User: Which surface of the target does this minibinder cover? The target is a hemerythrin HHE cation binding domain protein from Rhodanobacteraceae.

Target sequence: MSSTLIVNLRNEHAQMRDVLDSVRRVGISTPEGQRQLKKARQLIVDHLHHEDTHLYPALRGNPQTQPLANEYANEMQELSREILAFFDGMEREHDDLVFARGFGKLMGTLNKRWTREEVRLYPAYDAHCGDKLAAAG

Starting binder, 80 residues: SRLRRLAREAMRLARELLARGIPTGPDVAFYAEYAAFPLREGEENEEMSEEEREENRAFNRVSARFLRERIREFRALLAA

Modelled complex:
Amino acid sequence: MSSTLIVNLRNEHAQMRDVLDSVRRVGISTPEGQRQLKKARQLIVDHLHHEDTHLYPALRGNPQTQPLANEYANEMQELSREILAFFDGMEREHDDLVFARGFGKLMGTLNKRWTREEVRLYPAYDAHCGDKLAAAG
Amino acid sequence: SRLRRLAREAMRLARELLARGIPTGPDVAFYAEYAAFPLREGEENEEMSEEEREENRAFNRVSARFLRERIREFRALLAA
């Protein structure tokens, strides 16, 4: 049903949600909070890299999915800058209240984006591109 | 709407935790901002395509699940 790539990308969303929930509970004013913040940031960077390397090239190479891929990639360029700037700022910021205000908005934004990916973008890959990149191995 | 009621309940419980001196730290500010986000996204825009409407319904389901889980956590803390 779902390709190996899409299964992995969905699992990455779940993993990022788990780590982000840990950051929310712990806050950023402790060493453990800062460790979890760095972990969340790295997971996001790795996830974006996996999409840029495997997902988007396949979607762009298929005329059926190219417009959708361009739409979602354009939106992600600005969004990824905001997400990473938030995490970079919080590594230098230790005020839990500043963190919480920005993080609440960030979580809404991430949940909206990840839901849109899982409902529309990822199924388009499975419908038109599925398993082609896995065969290239 | 149901999503709106869940968001308000999460906020109410977070404020009650704070009032009882149970450490919530910045959780009230976090849930205030998060809860407001789903309400802005959960409705309208009659120019939406069917695909966009499905995306909004899926987002509302994820947000409702997230809020229900948080409400469960807060109720457990208040019961302890």
């Amino acid at each position: 049903m779902s390709s190996t790539l899409i299964v992995n990308l969905r699992n990455e969303h779940a993993q990022m949600r788990d780590v982000l929930d840990s950051v929310r509970r712990v806050g950023i004013s402790t060493p453990e909070g800062q460790r979890q913040l760095k972990k969340a940031r790295q997971l996001i960077v790795d996830h974006l890299h996996h999409e840029d390397t495997h997902l988007y090239p396949a979607l762009r190479g298929n005329p059926q999915t190219q417009p959708l891929a361009n739409e979602y990639a354009n939106e992600m360029q600005e969004l990824s800058r905001e997400i990473l700037a938030f995490f970079d700022g919080m590594e230098r910021e230790h005020d839990d209240l500043v963190f919480a205000r920005g993080f609440g908005k960030l979580m809404g934004t991430l949940n909206k984006r990840w839901t849109r990916e899982e409902v529309r973008l990822y199924p388009a890959y499975d419908a038109h591109c599925g398993d082609k990149l896995a065969a290239a191995g | 709407s149901r999503l709106r009621r869940l968001a308000r309940e999460a906020m109410r419980l977070a404020r009650e935790l704070l009032a009882r001196g149970i450490p919530t730290g910045p959780d009230v500010a976090f849930y205030a901002e998060y809860a407001a986000f789903p309400l802005r996204e959960g409705e309208e825009n009659e120019e939406m395509s069917e695909e966009e409407r499905e995306e909004n319904r899926a987002f509302n389901r994820v947000s409702a699940r997230f809020l229900r889980e948080r409400i469960r956590e807060f109720r457990a803390l208040l019961a302890a």

Expert: It covers a helical surface with small and nonpolar residues in the middle and basic residues on either side. Binder helix 2 lays F30, Y34 and F37 along the stretch around target G104, M107 and G108. On one side, binder D27 and E73 form salt bridges with target R24; on the other, binder E55, in helix 3, pairs with target R116 and R120. All structures here are predicted, and every verdict on binding is computed from them, not measured.

User: Is this binder improved by A29F, F30Q and E55G together?

Expert: It appears not; predicted binding worsens greatly. Binder A29 only grazes the target, but F30 rests against target R24, F103, G104 and M107, and E55 adds a hydrogen bond with target Y72 to its salt bridges. Losing the ring and the charge probably hurts, although the mutant cannot be placed reliably and no mutation can be singled out.

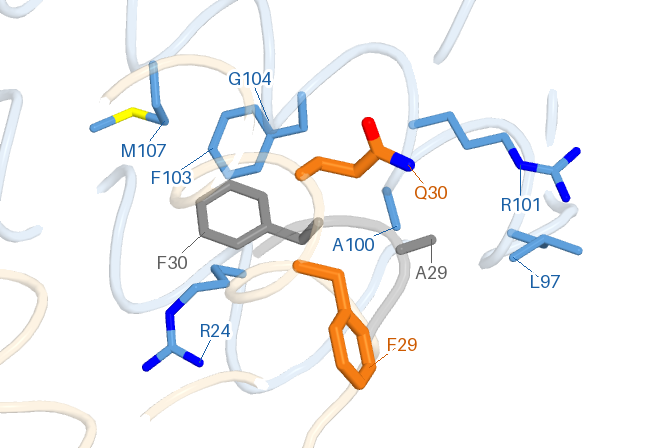
F30Q and A29F overlaid on the earlier pose near target R24, A100 and F103, with old side chains gray, new ones orange and target residues blue. These views use one predicted model apiece and draw its polar contacts as dashes; the description keeps to bonds found in a majority of the models.

User: Is the binder worse after Y34F than the working design?

Expert: Yes, it is predicted to bind worse. Binder Y34 lies over target G104, M107 and G108 and hydrogen-bonds to N111. Phenylalanine lacks the hydroxyl, which suggests that this bond matters here, though the mutant's placement is uncertain.

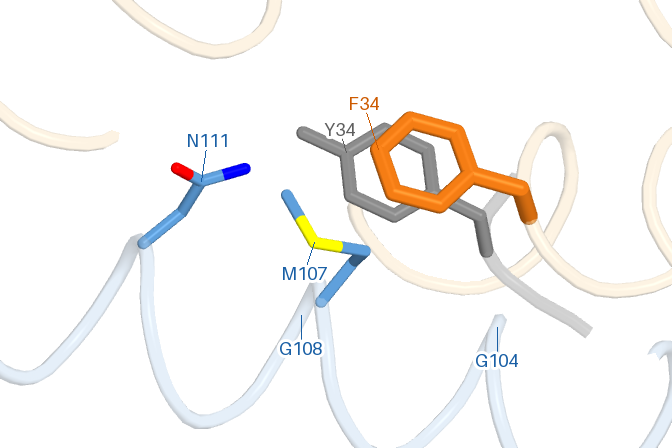
Y34F beside target G104, M107, G108 and N111.

User: Would you keep or drop a mutant with E33L, E55H and F59L?

Expert: Drop it; modelled binding suffers badly. Binder E33 touches target G104, and binder F59 leans on target N111 and K112. Histidine at 55 cannot offer the arginines a negative charge, a plausible cost, but there is no dependable pose and the mutations are not separated.

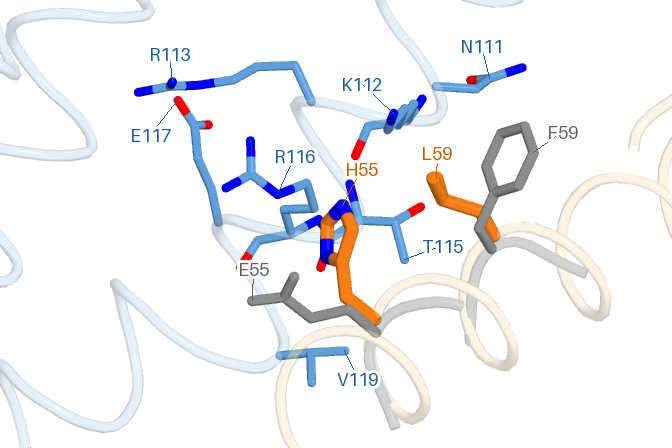
E55H and F59L overlaid on the earlier pose near target N111, K112 and R116.

User: How should the mutant with Y34T, E41Y and E55P rank against the working design?

Expert: Far below it in predicted binding. Binder E41 only brushes target K112, whereas threonine at 34 removes an interface ring, and proline at 55 removes the acid and may distort helix 3. These are inferences, since no trustworthy pose emerges.

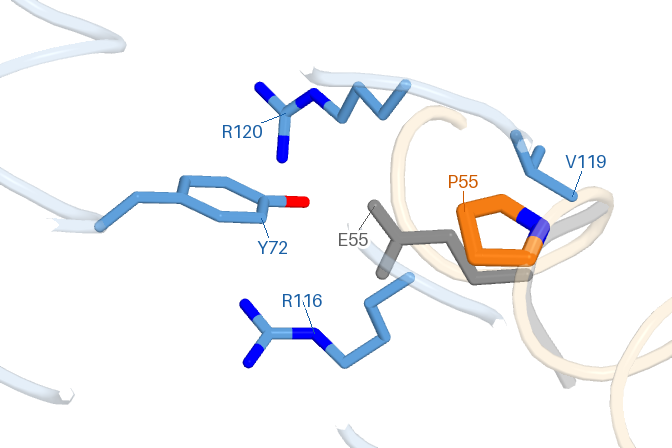
E55P superimposed on the earlier pose beside target Y72, R116 and R120.

User: Does V62A improve the binder?

Expert: It appears not; computed binding falls sharply. Binder V62, in helix 3, makes only glancing contact with target R17, N111 and T115, and the mutant has no settled placement. Such light contacts do not explain so large a loss.

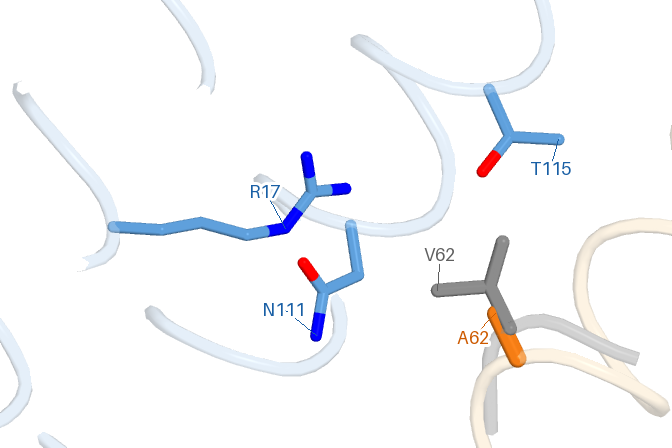
V62A overlaid on the earlier pose near target R17, N111 and T115.

User: Is the binder worse after P23L, P38E and F66Y?

Expert: No, it is predicted to bind far better, and this becomes the working design. Binder positions 23, in a loop, and 66, in helix 3, make no lasting target contact before or after, while the new E38 just reaches target N111. Elsewhere, binder A58 now meets target V119, and binder R70 no longer sits near the like charge of target R24. Removing a proline from helix 2 may steady it, but the credit belongs to the set.

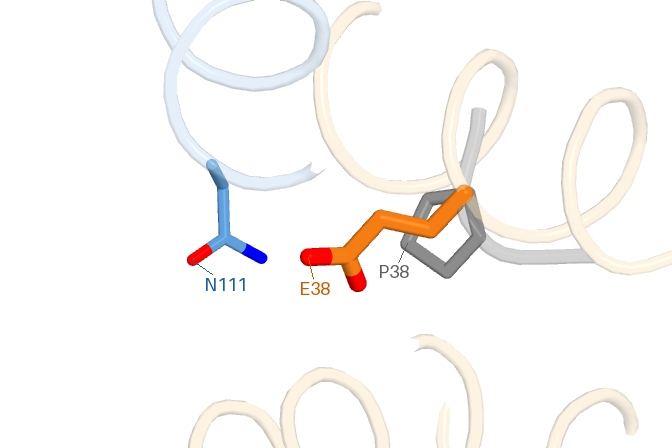
P38E next to target N111.

User: On this background, would you keep Y34F or drop it?

Expert: Either way; predicted binding hardly moves, so tyrosine stays. Both rings cover target G104, M107 and G108. Binder Y34 has no hydrogen bond to target N111 in this design, which may be why its hydroxyl is now dispensable.

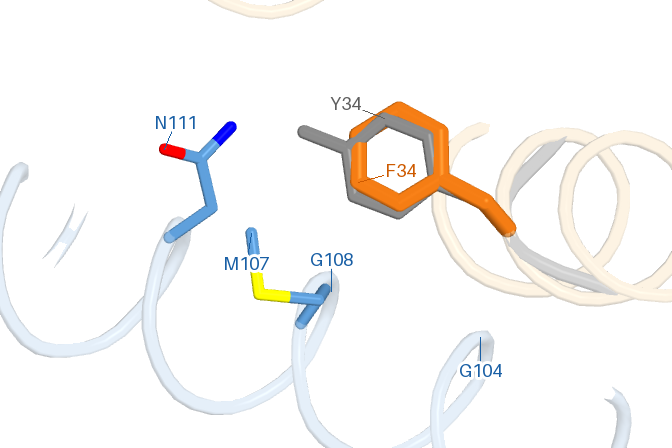
Y34F with target G104, M107, G108 and N111.

User: Where does T24Y rank against the working design?

Expert: Above it in predicted binding, so it is carried forward. Threonine in this binder loop has no regular partner, whereas tyrosine reaches target R25, and aromatic rings suit arginine's flat end. The binder also repositions: its D27 settles against target R24, A100 and F103, its P26 leaves target D96, and its F30 leaves target R24 and F103. The gain may come from both the new contact and the new seating.

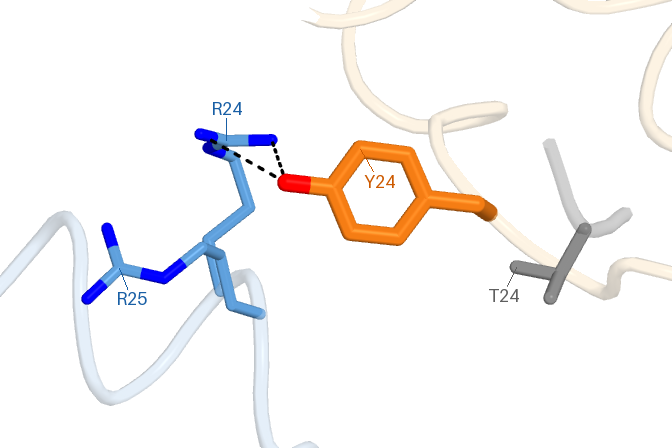
T24Y beside target R24 and R25.

User: Is the binder improved by E38Y, E55Y and R70S?

Expert: It appears not; expected binding is much weaker. In the working design, binder E38, E55 and R70 form salt bridges with target K112, R116 and D21, respectively. Binder Y38 and S70 lose contact, while Y55 lies against target T115 and R116 with no charge to pair. The binder also moves, parting its Y24 from target R25. Lost charge pairing is a likely contributor.

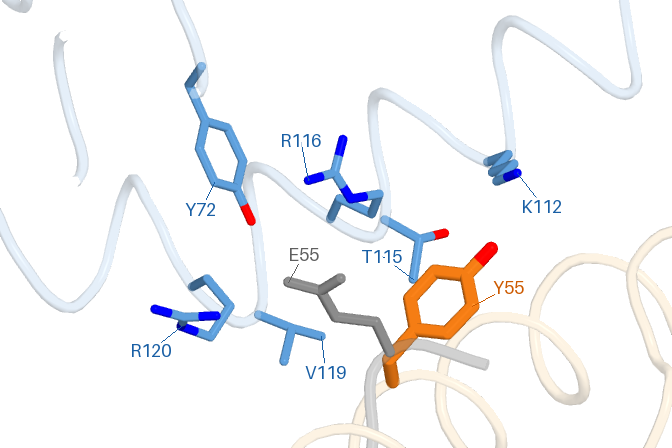
E55Y among target Y72, T115, R116 and R120.

User: Does E54V make it a worse binder?

Expert: No, it is modelled to bind about the same, and E54 is retained. This helix 3 glutamate rests on target V119, which valine only skims. With no salt bridge at stake, the contact seems to contribute little.

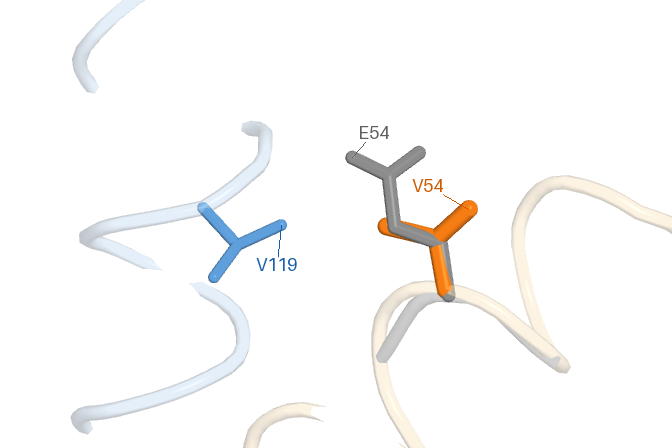
E54V next to target V119.

User: Would you keep the mutant with A58G, R70L and E73S?

Expert: Drop it; predicted binding suffers heavily. Binder R70 and E73 lose their salt bridges to target D21 and R24, and their replacements find no partners. Relief from nearby like charges apparently does not compensate. Glycine at 58 keeps alanine's faint contacts but may loosen helix 3, and the binder slips from its seating.

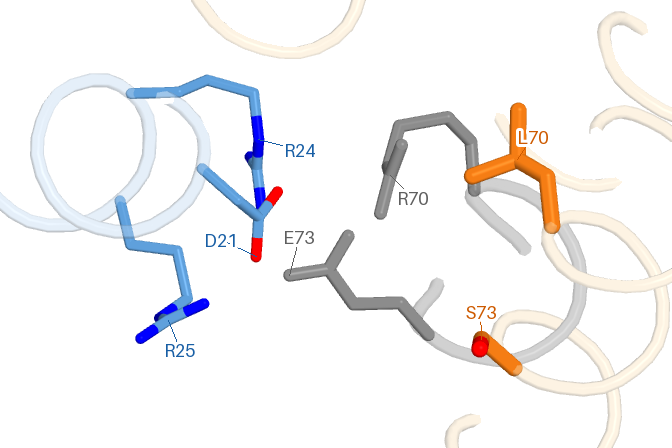
R70L and E73S near target D21, R24 and R25.

User: How does the mutant with Y24A, E55F and Y66W rank?

Expert: Far below the working design, by prediction. Binder position 24 lets go of target R25, and position 66 of target M107. Phenylalanine at 55 touches target K112, T115 and R116 but can supply neither the salt bridge to R116 nor the hydrogen bond to Y72. The binder moves as well, and any of these losses could matter.

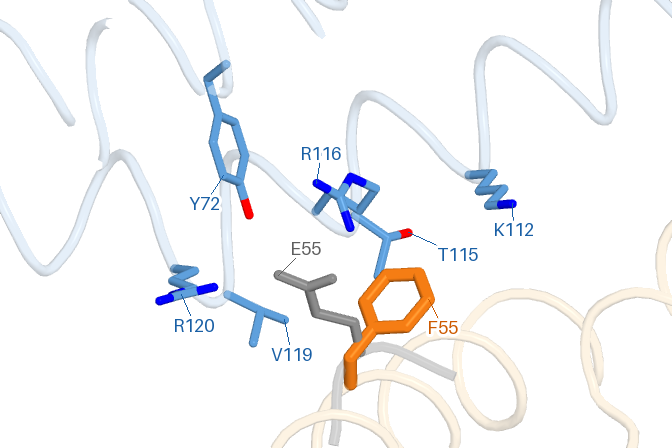
E55F among target Y72, K112, T115 and R116.

User: Do E51Y, A58Q and F59E improve the binder?

Expert: It appears not; computed binding worsens greatly. The new contacts look reasonable: binder Y51 adds a hydrogen bond to target R120, binder Q58 meets target V119, and binder E59 forms a salt bridge with target K112. However, the ring against target N111 and K112 is gone and the binder adopts a different pose. Attractive local contacts need not add up to a better interface.

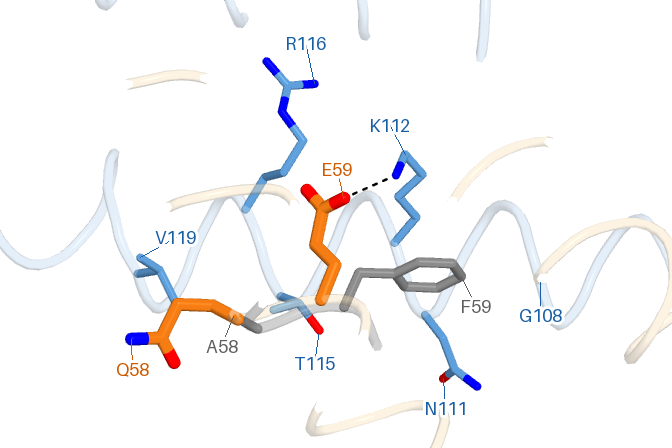
F59E and A58Q near target N111, K112, R116 and V119.

User: Is the binder worse after Y31M?

Expert: Yes, it is predicted to bind far worse. Binder Y31, in helix 2, lies on target M107 and G108 and hydrogen-bonds to N111. Methionine holds none of these contacts, and the binder shifts, with its Y24 leaving target R25. A ring with a polar tip seems to anchor the middle of this interface.

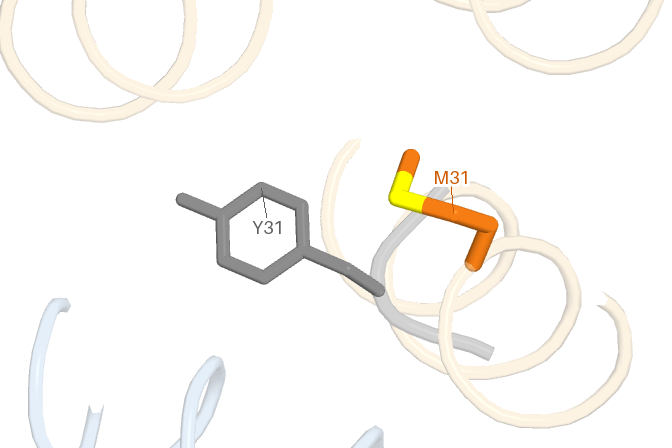
Y31M, with the earlier binder overlaid on the new pose and no target residues drawn.

User: Would you keep or drop E73W?

Expert: Drop it; modelled binding falls steeply. Binder E73 pairs with target R24, which tryptophan merely grazes, and binder D27 also loses its close fit against that arginine. The acid appears valuable despite lying near target D21, though tryptophan's bulk may add to the harm.

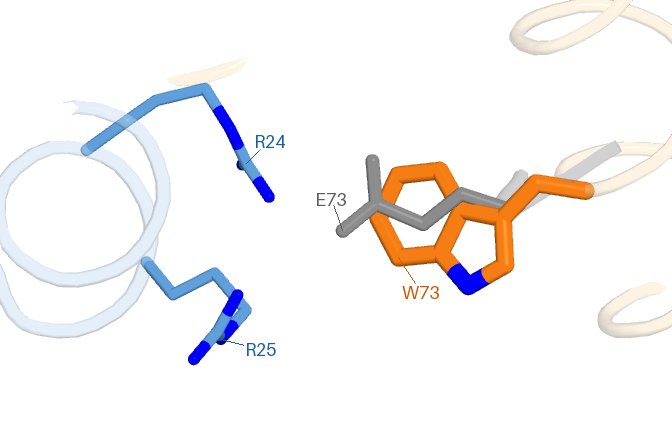
E73W beside target R24 and R25.

User: How does Y34F rank now that the working design has Y24?

Expert: About level in predicted binding, so the working design is unchanged. Either ring now sits against target G108, T109 and K112, while binder Y31 supplies the hydrogen bond to target N111. The hydroxyl at 34 again seems unnecessary.

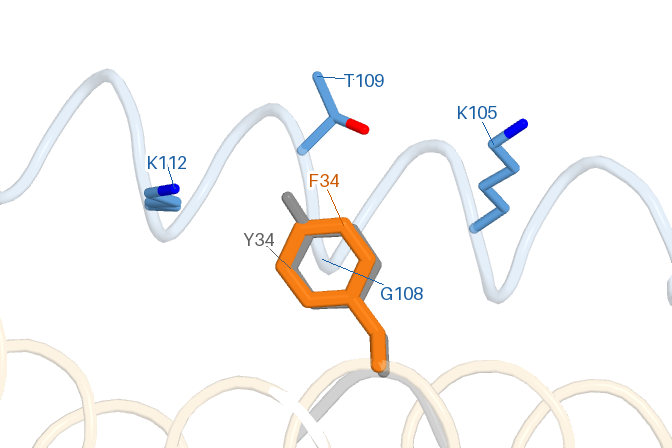
Y34F near target K105, G108, T109 and K112.

User: Is the binder improved by A58S?

Expert: It appears not; predicted binding is far weaker. Alanine and serine both touch target T115 and V119 lightly, so local contacts do not explain it. The binder does move, its Y24 trading target R25 for a hydrogen bond with target D96.

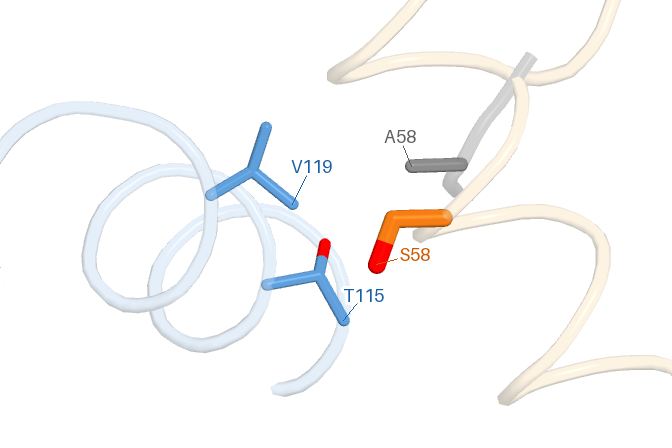
A58S beside target T115 and V119.

User: Is it worse after E38M, E73W and F74R?

Expert: Yes, it is expected to bind much worse. Binder E38 and E73 give up their salt bridges to target K112 and R24, and position 74 loses its slight contact with that arginine. The binder again shifts. E73W is very damaging alone, so the cost of the other mutations is unclear.

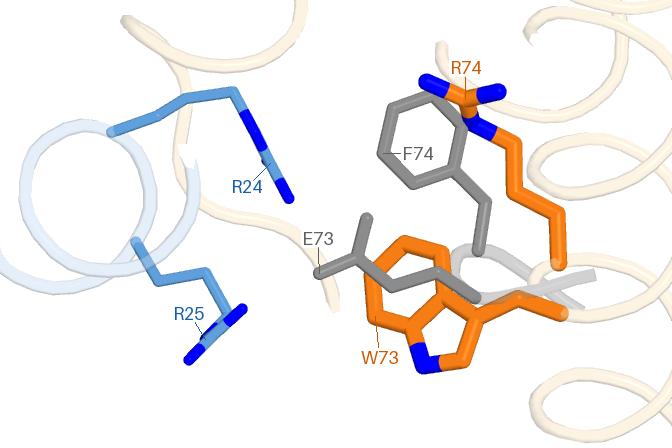
E73W and F74R near target R24 and R25.

User: Which design comes out best, and what does this target want?

Expert: The best carries P23L, T24Y, P38E and F66Y. It is predicted to bind far better than the start, with a confidently modelled interface.

Its sequence: SRLRRLAREAMRLARELLARGILYGPDVAFYAEYAAFELREGEENEEMSEEEREENRAFNRVSARYLRERIREFRALLAA

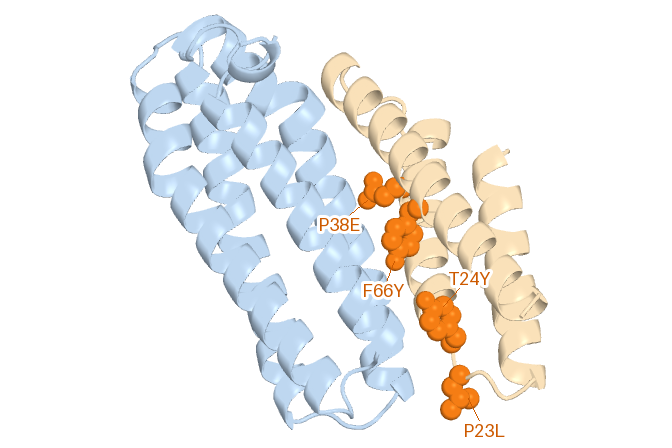
The whole final complex, with the target pale blue, the binder pale orange and side chains that differ from the start as orange spheres.

The predictions favor aromatic side chains along the target helix running from A100 to K112. Binder Y31 has the clearest support, with its ring over target M107 and G108 and its hydrogen bond to N111. Binder position 34 takes tyrosine or phenylalanine once it no longer bonds to target N111. Binder F30, F59 and Y66 line the same helix, though they are changed only in combinations. In the binder loop, tyrosine at 24 extends the interface to target R25.

Around that center, the predictions favor complementary charges: acids at binder 38, 55 and 73 for target K112, R116 and R24, and arginine at binder 70 for target D21. Of these, only E73 is tested alone. Binder 54 tolerates valine, but A58 and V62 are best left as they are, since even modest changes there carry large predicted costs. The models argue against trading the paired charges for neutral or bulky groups, removing the central rings, and changes that pull binder Y24 and D27 out of their fit against target R25 and R24.